# A nanobody against the strands of UPF0235 protein LVY65_04960

An arginine stands out on one β-strand of UPF0235 protein LVY65_04960 from Sphingomonas, offering a charged tip for hydrogen bonds and a long stem for packing. Much of the surrounding site consists of alanine, serine and glycine, whose small size leaves the backbone within reach. The binder is a nanobody of 118 residues, numbered sequentially along its chain, as is the target. All structures and binding effects here are computed, and only experiments could confirm them.

Target sequence: MKRPDAGCAIAIRVTTRSSKPGIGDWRKDADGREELEIRVSAAPTDGEANAAVIKLLAKKLGIPRSSIEIVSGESSRHKRIALAIDEAELRTRLS

Starting nanobody: QVQLVQSGGGLVQAGGSLRLSCAASVRFLSLFDIGWYRQAPGKQRELVADISGSGSTNYADSGKGRFTISRDNAKNTVYLQMNRLKPEDTAVYYCHASLNVPGGYDAWGQGTQVTVSS

Modelled complex:
């Protein structure tokens, strides 16, 4: 019997045009919902910022870009990301 | 945004069968809980069946024993097999996908009409 692939979904908040690109800390938004802060140097143009987010996550987590999908918020600083890595492992690799 | 595209509805005689399909636009359908809901005219939308990302199924009493939900993750598609249909099953059927993420996320299919004639 095949087991389901490991995976999780996270909420992120993106800052564009950053002079210090990288993955920041987990923060709560105004409604108390946890978001991972991600800074990119790219302009706020949807395609460029989104590609930069995926690249940073893939590099930091050591997983292919195809294992990362923006499932909502493509035009928003607040995005929801699905990833083919279990959440505990994701949090370990991001710390 | 997740898109859910439904097919397979139509008109069928009582006692007949239909299979509804819901094709999802995501690469990782296994992360989503998928449900089928229905809404008859003048009634509230009600759950028919759901299937978790891990494959656990749940059925409403109205279709239990007659309806089977299944998923094919390779095709990013969820199915509802409906057997021994009754006129009371006449409704618009909607697939629904939900994702366990802070703040939640869900998406609905466009709906498909199922009409069961006596």
């Amino acid at each position: 019997m095949k087991r389901p692939d490991a995976g999780c979904a996270i909420a992120i908040r993106v800052t564009t045009r950053s002079s210090k690109p990288g993955i920041g800390d987990w923060r709560k938004d105004a409604d108390g919902r946890e978001e991972l802060e991600i800074r990119v140097s790219a302009a706020p143009t949807d395609g460029e910022a989104n590609a930069a987010v995926i690249k940073l996550l893939a590099k930091k987590l050591g997983i292919p870009r195809s294992s990362i999908e923006i499932v909502s918020g493509e035009s928003s600083r607040h995005k929801r990301i699905a990833l083919a890595i279990d959440e505990a492992e994701l949090r370990t690799r991001l710390s | 945004q997740v898109q859910l595209v439904q097919s397979g509805g139509g008109l069928v005689q009582a006692g007949g069968s239909l299979r509804l399909s819901c094709a999802a636009s995501v690469r990782f359908l296994s992360l989503f809980d998928i449900g089928w809901y229905r809404q008859a005219p003048g009634k509230q939308r009600e759950l028919v069946a759901d299937i978790s990302g891990s494959g656990s199924t749940n059925y409403a009493d109205s279709g239990k024993g007659r309806f089977t939900i299944s998923r094919d993750n390779a095709k990013n598609t969820v199915y509802l097999q409906m057997n021994r249909l009754k006129p009371e099953d006449t409704a618009v059927y909607y697939c629904h996908a939900s994702l366990n993420v802070p703040g939640g996320y869900d998406a609905w299919g466009q709906g498909t009409q199922v009409t069961v004639s006596s």

The nanobody meets the site with its CDR1 and CDR3 loops. Each step makes mutations in the parent, meaning the best design so far.

## 1. R27H, F28Y and G103Q

With R27H, F28Y and G103Q applied, binding to the target is presumably much reduced. In the parent's CDR1, Arg27 hydrogen-bonds to the backbone of target Ser66 and Ile68, while Phe28 covers target Ser67, Ile68, Glu69, Ala82 and Ala84. Gly103 in CDR3 makes little contact. Histidine may lack the arginine's reach, but the mutant has no reliable modelled position and the three effects cannot be separated.

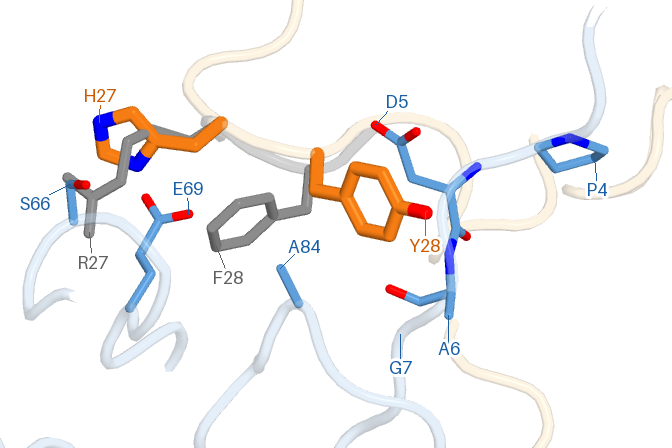
F28Y and R27H laid onto the parent's pose, with old side chains gray, new ones orange, and target residues, including Ser66, Glu69 and Ala84, blue. Only one of the repeated predictions is pictured each time, with dashes for its possible hydrogen bonds; the discussion ignores those that don't recur across predictions.

## 2. F28Y

The F28Y mutant should bind the target far less avidly than the parent. A single added hydroxyl is enough to leave the binding geometry uncertain. The parent's ring lies against target Ala82 and Ala84, where a hydroxyl may find neither room nor a partner to replace water. This mutation could by itself account for the loss in step 1.

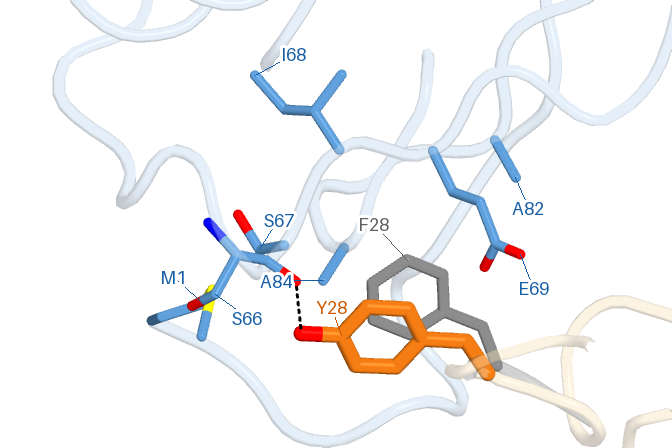
F28Y beside target Ser67, Ile68, Glu69, Ala82 and Ala84.

## 3. V26K, F28H and L31W

By the model's reckoning, the variant with V26K, F28H and L31W is a much weaker binder than the parent. In the parent's CDR1, Val26 only grazes target Glu69, whereas Leu31 rests on target Gly7, Cys8 and Ala82. No dependable complex emerges for the variant. A polar ring at 28 and a bulky indole at 31 plausibly disturb adjoining parts of one nonpolar patch.

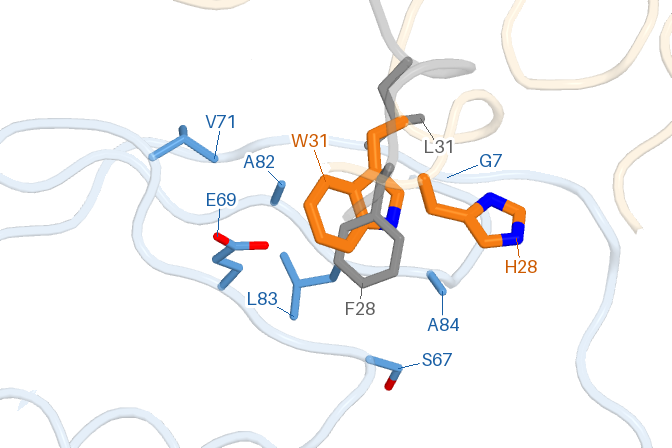
L31W and F28H near target Gly7, Glu69, Ala82 and Ala84.

## 4. L31Y and V101D

With L31Y and V101D applied, predicted binding falls sharply. Val101 of CDR3 ordinarily sits against target Ala9, Ile10, Ala11 and Arg80; where the mutant would sit is unclear. Aspartate might pair with the arginine, but it would also bring a charge onto nonpolar surface. Tyrosine may meanwhile be too large for the space beside target Gly7.

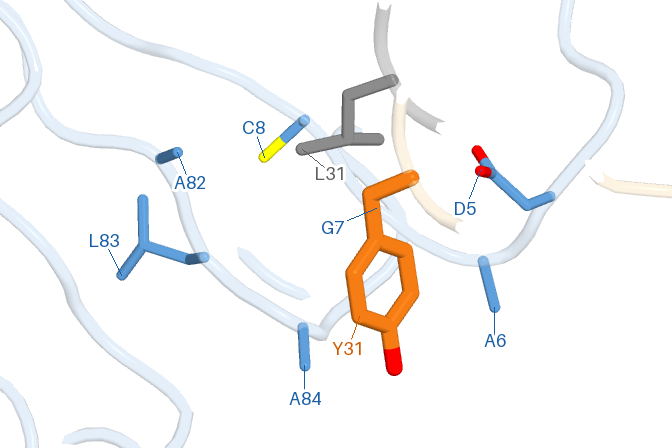
L31Y with target Gly7, Cys8 and Ala82.

## 5. L99A and P102S

The mutant carrying L99A and P102S should bind much less avidly than the parent. In CDR3, Leu99 leans on target Ala9, and Pro102 skims the surface around target Arg33. The mutant cannot be placed with confidence. Alanine probably falls short of the leucine's contact, and losing the proline ring may loosen the loop.

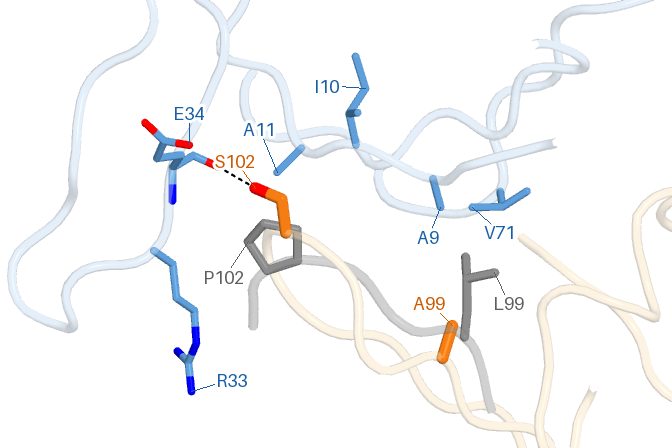
P102S and L99A near target Ala9, Ala11, Arg33 and Glu34.

## 6. S30F

By the model's reckoning, the S30F variant is a far stronger binder than the parent. Ser30 of CDR1 scarcely reaches target Asp5, but phenylalanine spreads across target Asp5, Ala6 and Gly7. Small side chains let a flat ring approach the backbone, so the gain likely comes from newly buried surface. This variant becomes the parent.

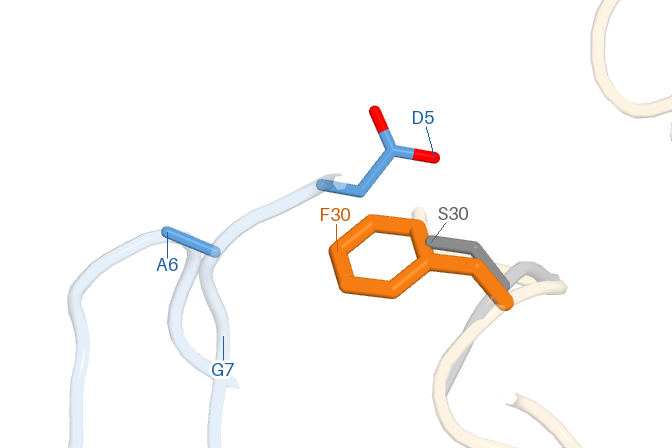
S30F beside target Asp5, Ala6 and Gly7.

## 7. F28N, L31R and F32L

With F28N, L31R and F32L applied, binding is presumably greatly reduced. The parent's Phe28 and Leu31 converge on target Ala82, while its Phe32 brushes target Val71. An amide and a charged group seem poor substitutes on this nonpolar surface, although the prediction gives no trustworthy arrangement in which to check.

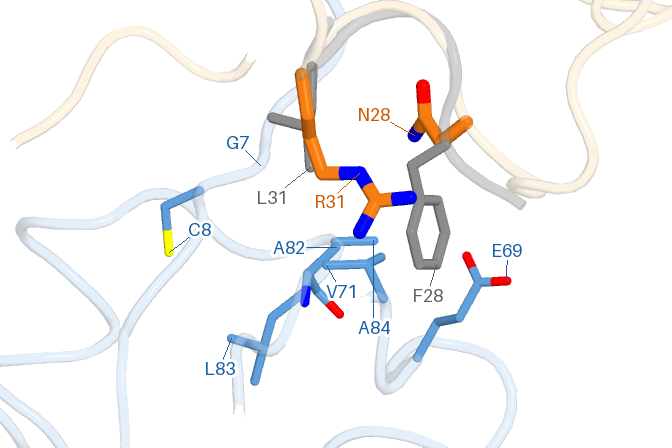
F28N and L31R laid onto the parent's pose, near target Gly7, Cys8, Glu69 and Ala82.

## 8. L31M

The L31M mutant should bind the target less avidly than the parent. Methionine keeps the contacts with target Gly7 and Ala82 but trades Cys8 for Leu83. Both side chains are nonpolar, which suggests that shape matters here: a flexible, unbranched chain may fit less snugly and cost more to immobilize.

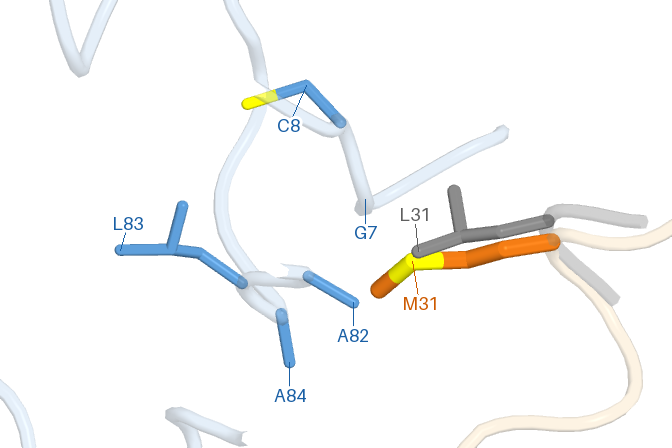
L31M among target Gly7, Cys8, Ala82 and Leu83.

## 9. F28L

By the model's reckoning, the F28L variant is about as good a binder as the parent. Leucine gives up much of the ring's packing, but keeps target Ala82, reaches Leu83 and makes a backbone hydrogen bond to Glu69. Binder Val26 also settles against target Glu69, and binder Phe30 against target Ala84. Gains and losses apparently cancel, and the parent keeps Phe28.

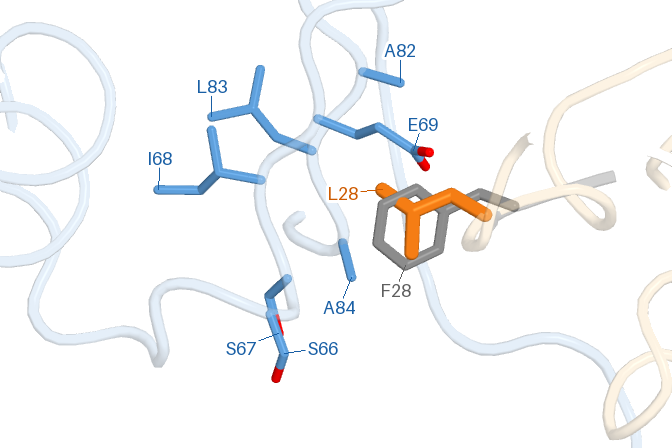
F28L with target Glu69, Ala82, Leu83 and Ala84.

## 10. D33A, P102F and G104S

With D33A, P102F and G104S applied, binding is presumably reduced. Binder position 33 has no lasting contact in either form. Phe102 packs widely, on target Ala11, Asp29, Arg33, Glu34 and Glu35, and binder Phe32 closes on target Val71. Backbone hydrogen bonds to target Arg80 appear at binder positions 101 and 102, but the one at 104 is lost. The added contacts do not explain the decline; strain in CDR3 is one possibility.

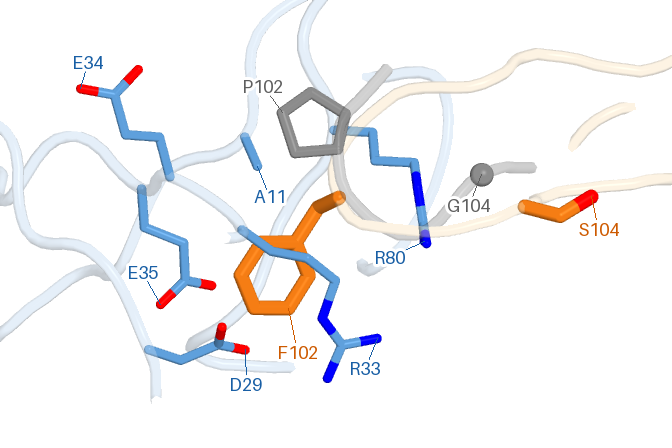
P102F and G104S near target Ala11, Arg33, Glu34 and Arg80.

## 11. L31Y, L99R and V101A

The mutant with L31Y, L99R and V101A should bind far less avidly than the parent. Its placement is unresolved. Arginine puts a charge where Leu99 covers target Ala9, and alanine trims the side chain that meets target Ala9, Ile10 and Arg80. Tyrosine at 31 again accompanies a large loss, but neither this step nor step 4 isolates it.

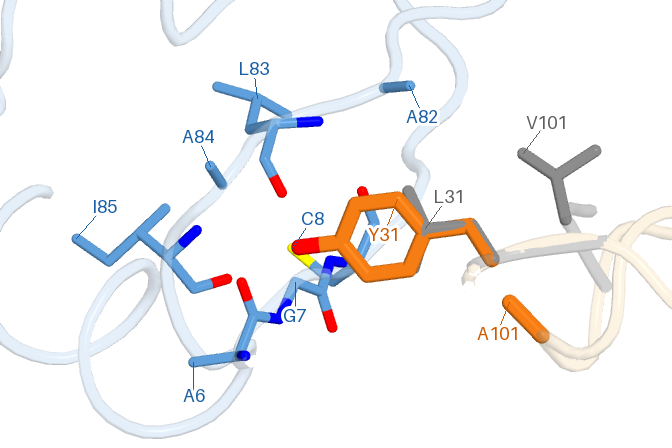
L31Y and V101A laid onto the parent's pose, with target Gly7, Cys8 and Ala82.

## 12. F32L, L99T and N100E

By the model's reckoning, the variant with F32L, L99T and N100E is a much weaker binder than the parent. Of the residues replaced, only Leu99 packs firmly, on target Ala9; Phe32 and Asn100 lightly touch target Val71 and Ala9, respectively. No convincing complex is found. As in steps 5 and 11, the missing leucine is a suspect, though the accompanying mutations may contribute.

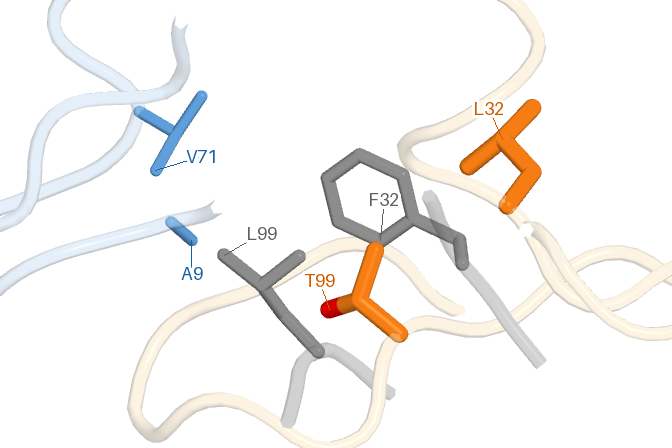
L99T and F32L beside target Ala9 and Val71.

## 13. G104K

With G104K applied, binding is expected to drop steeply. The backbone hydrogen bond from this CDR3 position to target Arg80 survives, so the contacts do not account for the result. Lysine may be repelled by the arginine, or the loop may need a conformation that glycine adopts most easily. The latter would also fit the loss with serine in step 10.

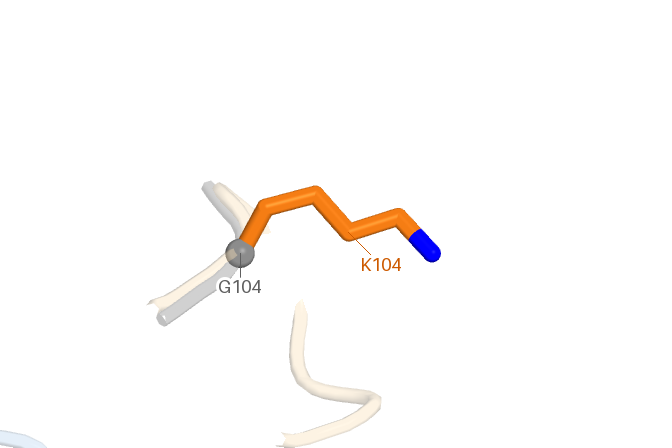
G104K, with no target residue close enough to be drawn.

## 14. F30L, P102E and Y105G

The mutant carrying F30L, P102E and Y105G should bind much less avidly than the parent. It removes both the ring gained in step 6 and that of Tyr105, which lies on target Ser72 and Arg80. It also introduces an acid at a position near target Glu34. Lost aromatic packing is a reasonable explanation, but the modelled complex is too uncertain to confirm it.

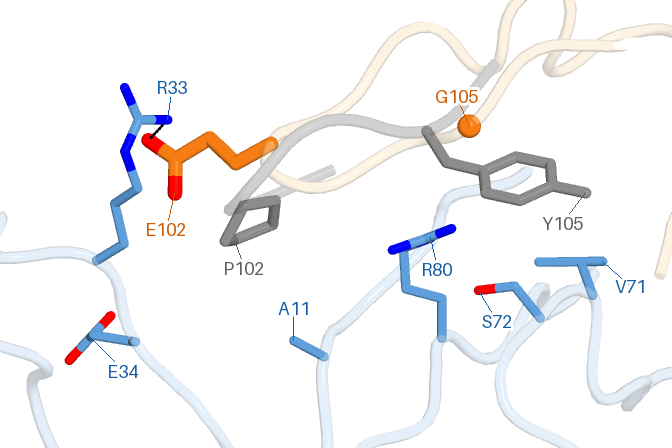
P102E and Y105G near target Arg33, Glu34, Ser72 and Arg80.

## 15. F28L and N100K

By the model's reckoning, the variant with F28L and N100K is a stronger binder than the parent. The contact changes of step 9 recur, and binder Phe32 now packs against target Val71. Since F28L alone is neutral, N100K appears to make the difference, at least alongside Leu28. Yet lysine, like asparagine, only grazes target Ala9, so its contacts offer no reason. Both mutations are carried forward.

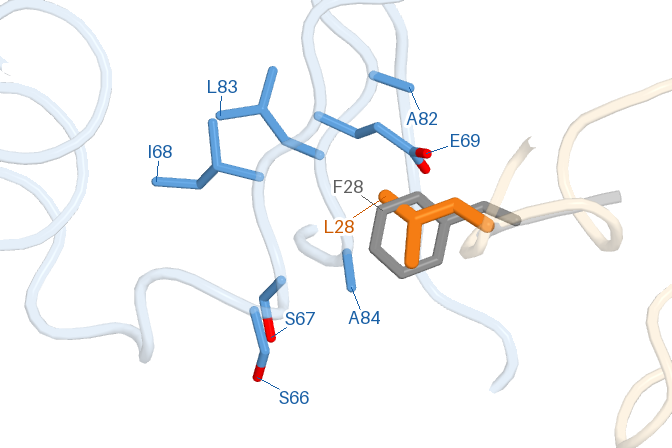
F28L beside target Ser67, Glu69, Ala82 and Leu83.

## 16. L31V, I34T and S56T

With L31V, I34T and S56T applied, binding is presumably enhanced. Valine retains the contacts with target Gly7, Cys8 and Ala82, while positions 34 in CDR1 and 56 in CDR2 make no persistent contact before or after. Binder Leu28 gains target Ser67 and Ile68, and binder Val101 gains target Ala11. The shorter valine may let the loops settle closer, but the threonines could act indirectly. All three are kept.

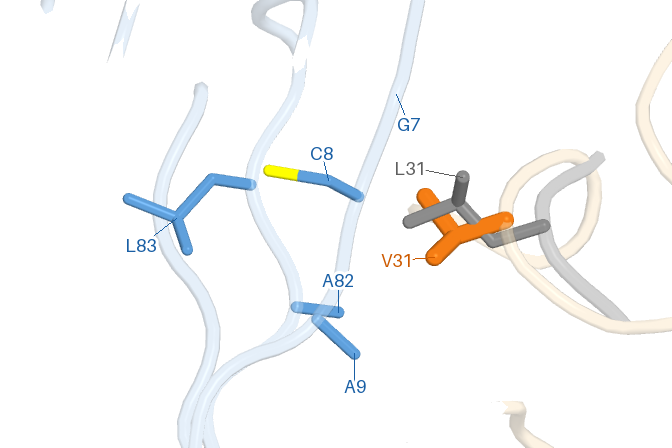
L31V among target Gly7, Cys8, Ala9 and Ala82.

## The resulting design

The best design carries F28L, S30F, L31V, I34T, S56T and N100K. It is predicted to bind far better than the starting nanobody, and its interface is modelled with confidence.

Final nanobody: QVQLVQSGGGLVQAGGSLRLSCAASVRLLFVFDTGWYRQAPGKQRELVADISGSGTTNYADSGKGRFTISRDNAKNTVYLQMNRLKPEDTAVYYCHASLKVPGGYDAWGQGTQVTVSS

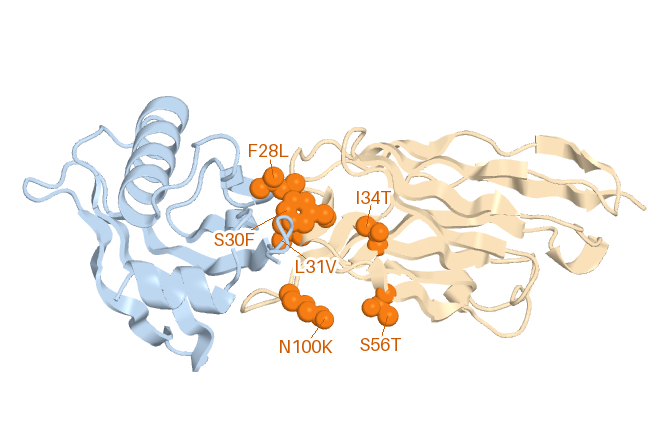
The whole final complex, with the target pale blue, the binder pale orange and side chains that differ from the start as orange spheres.

## What the target asks of a binder

The predictions favor a CDR1 that covers the target's small residues with nonpolar side chains. Phenylalanine at 30, over target Asp5 and Ala6, gives the clearest single gain. Around target Ala82, position 28 accepts leucine or phenylalanine, and position 31 suits branched valine or leucine. Hydrogen bonds border this patch, from binder Arg27 to the backbone of target Ser66 and Ile68, and from the binder's backbone at 27 and 28 to target Glu69.

In CDR3, the favored designs keep Leu99 and Val101 on target Ala9, with Gly104 and Tyr105 at target Arg80. Lysine at 100 is favored in the company of Leu28.

The clearest things to avoid are tyrosine at 28, lysine at 104 and, less severely, methionine at 31. Combined mutations also argue, less firmly, against polar residues at 28, large rings or charge at 31, and smaller or charged residues at 99 and 101.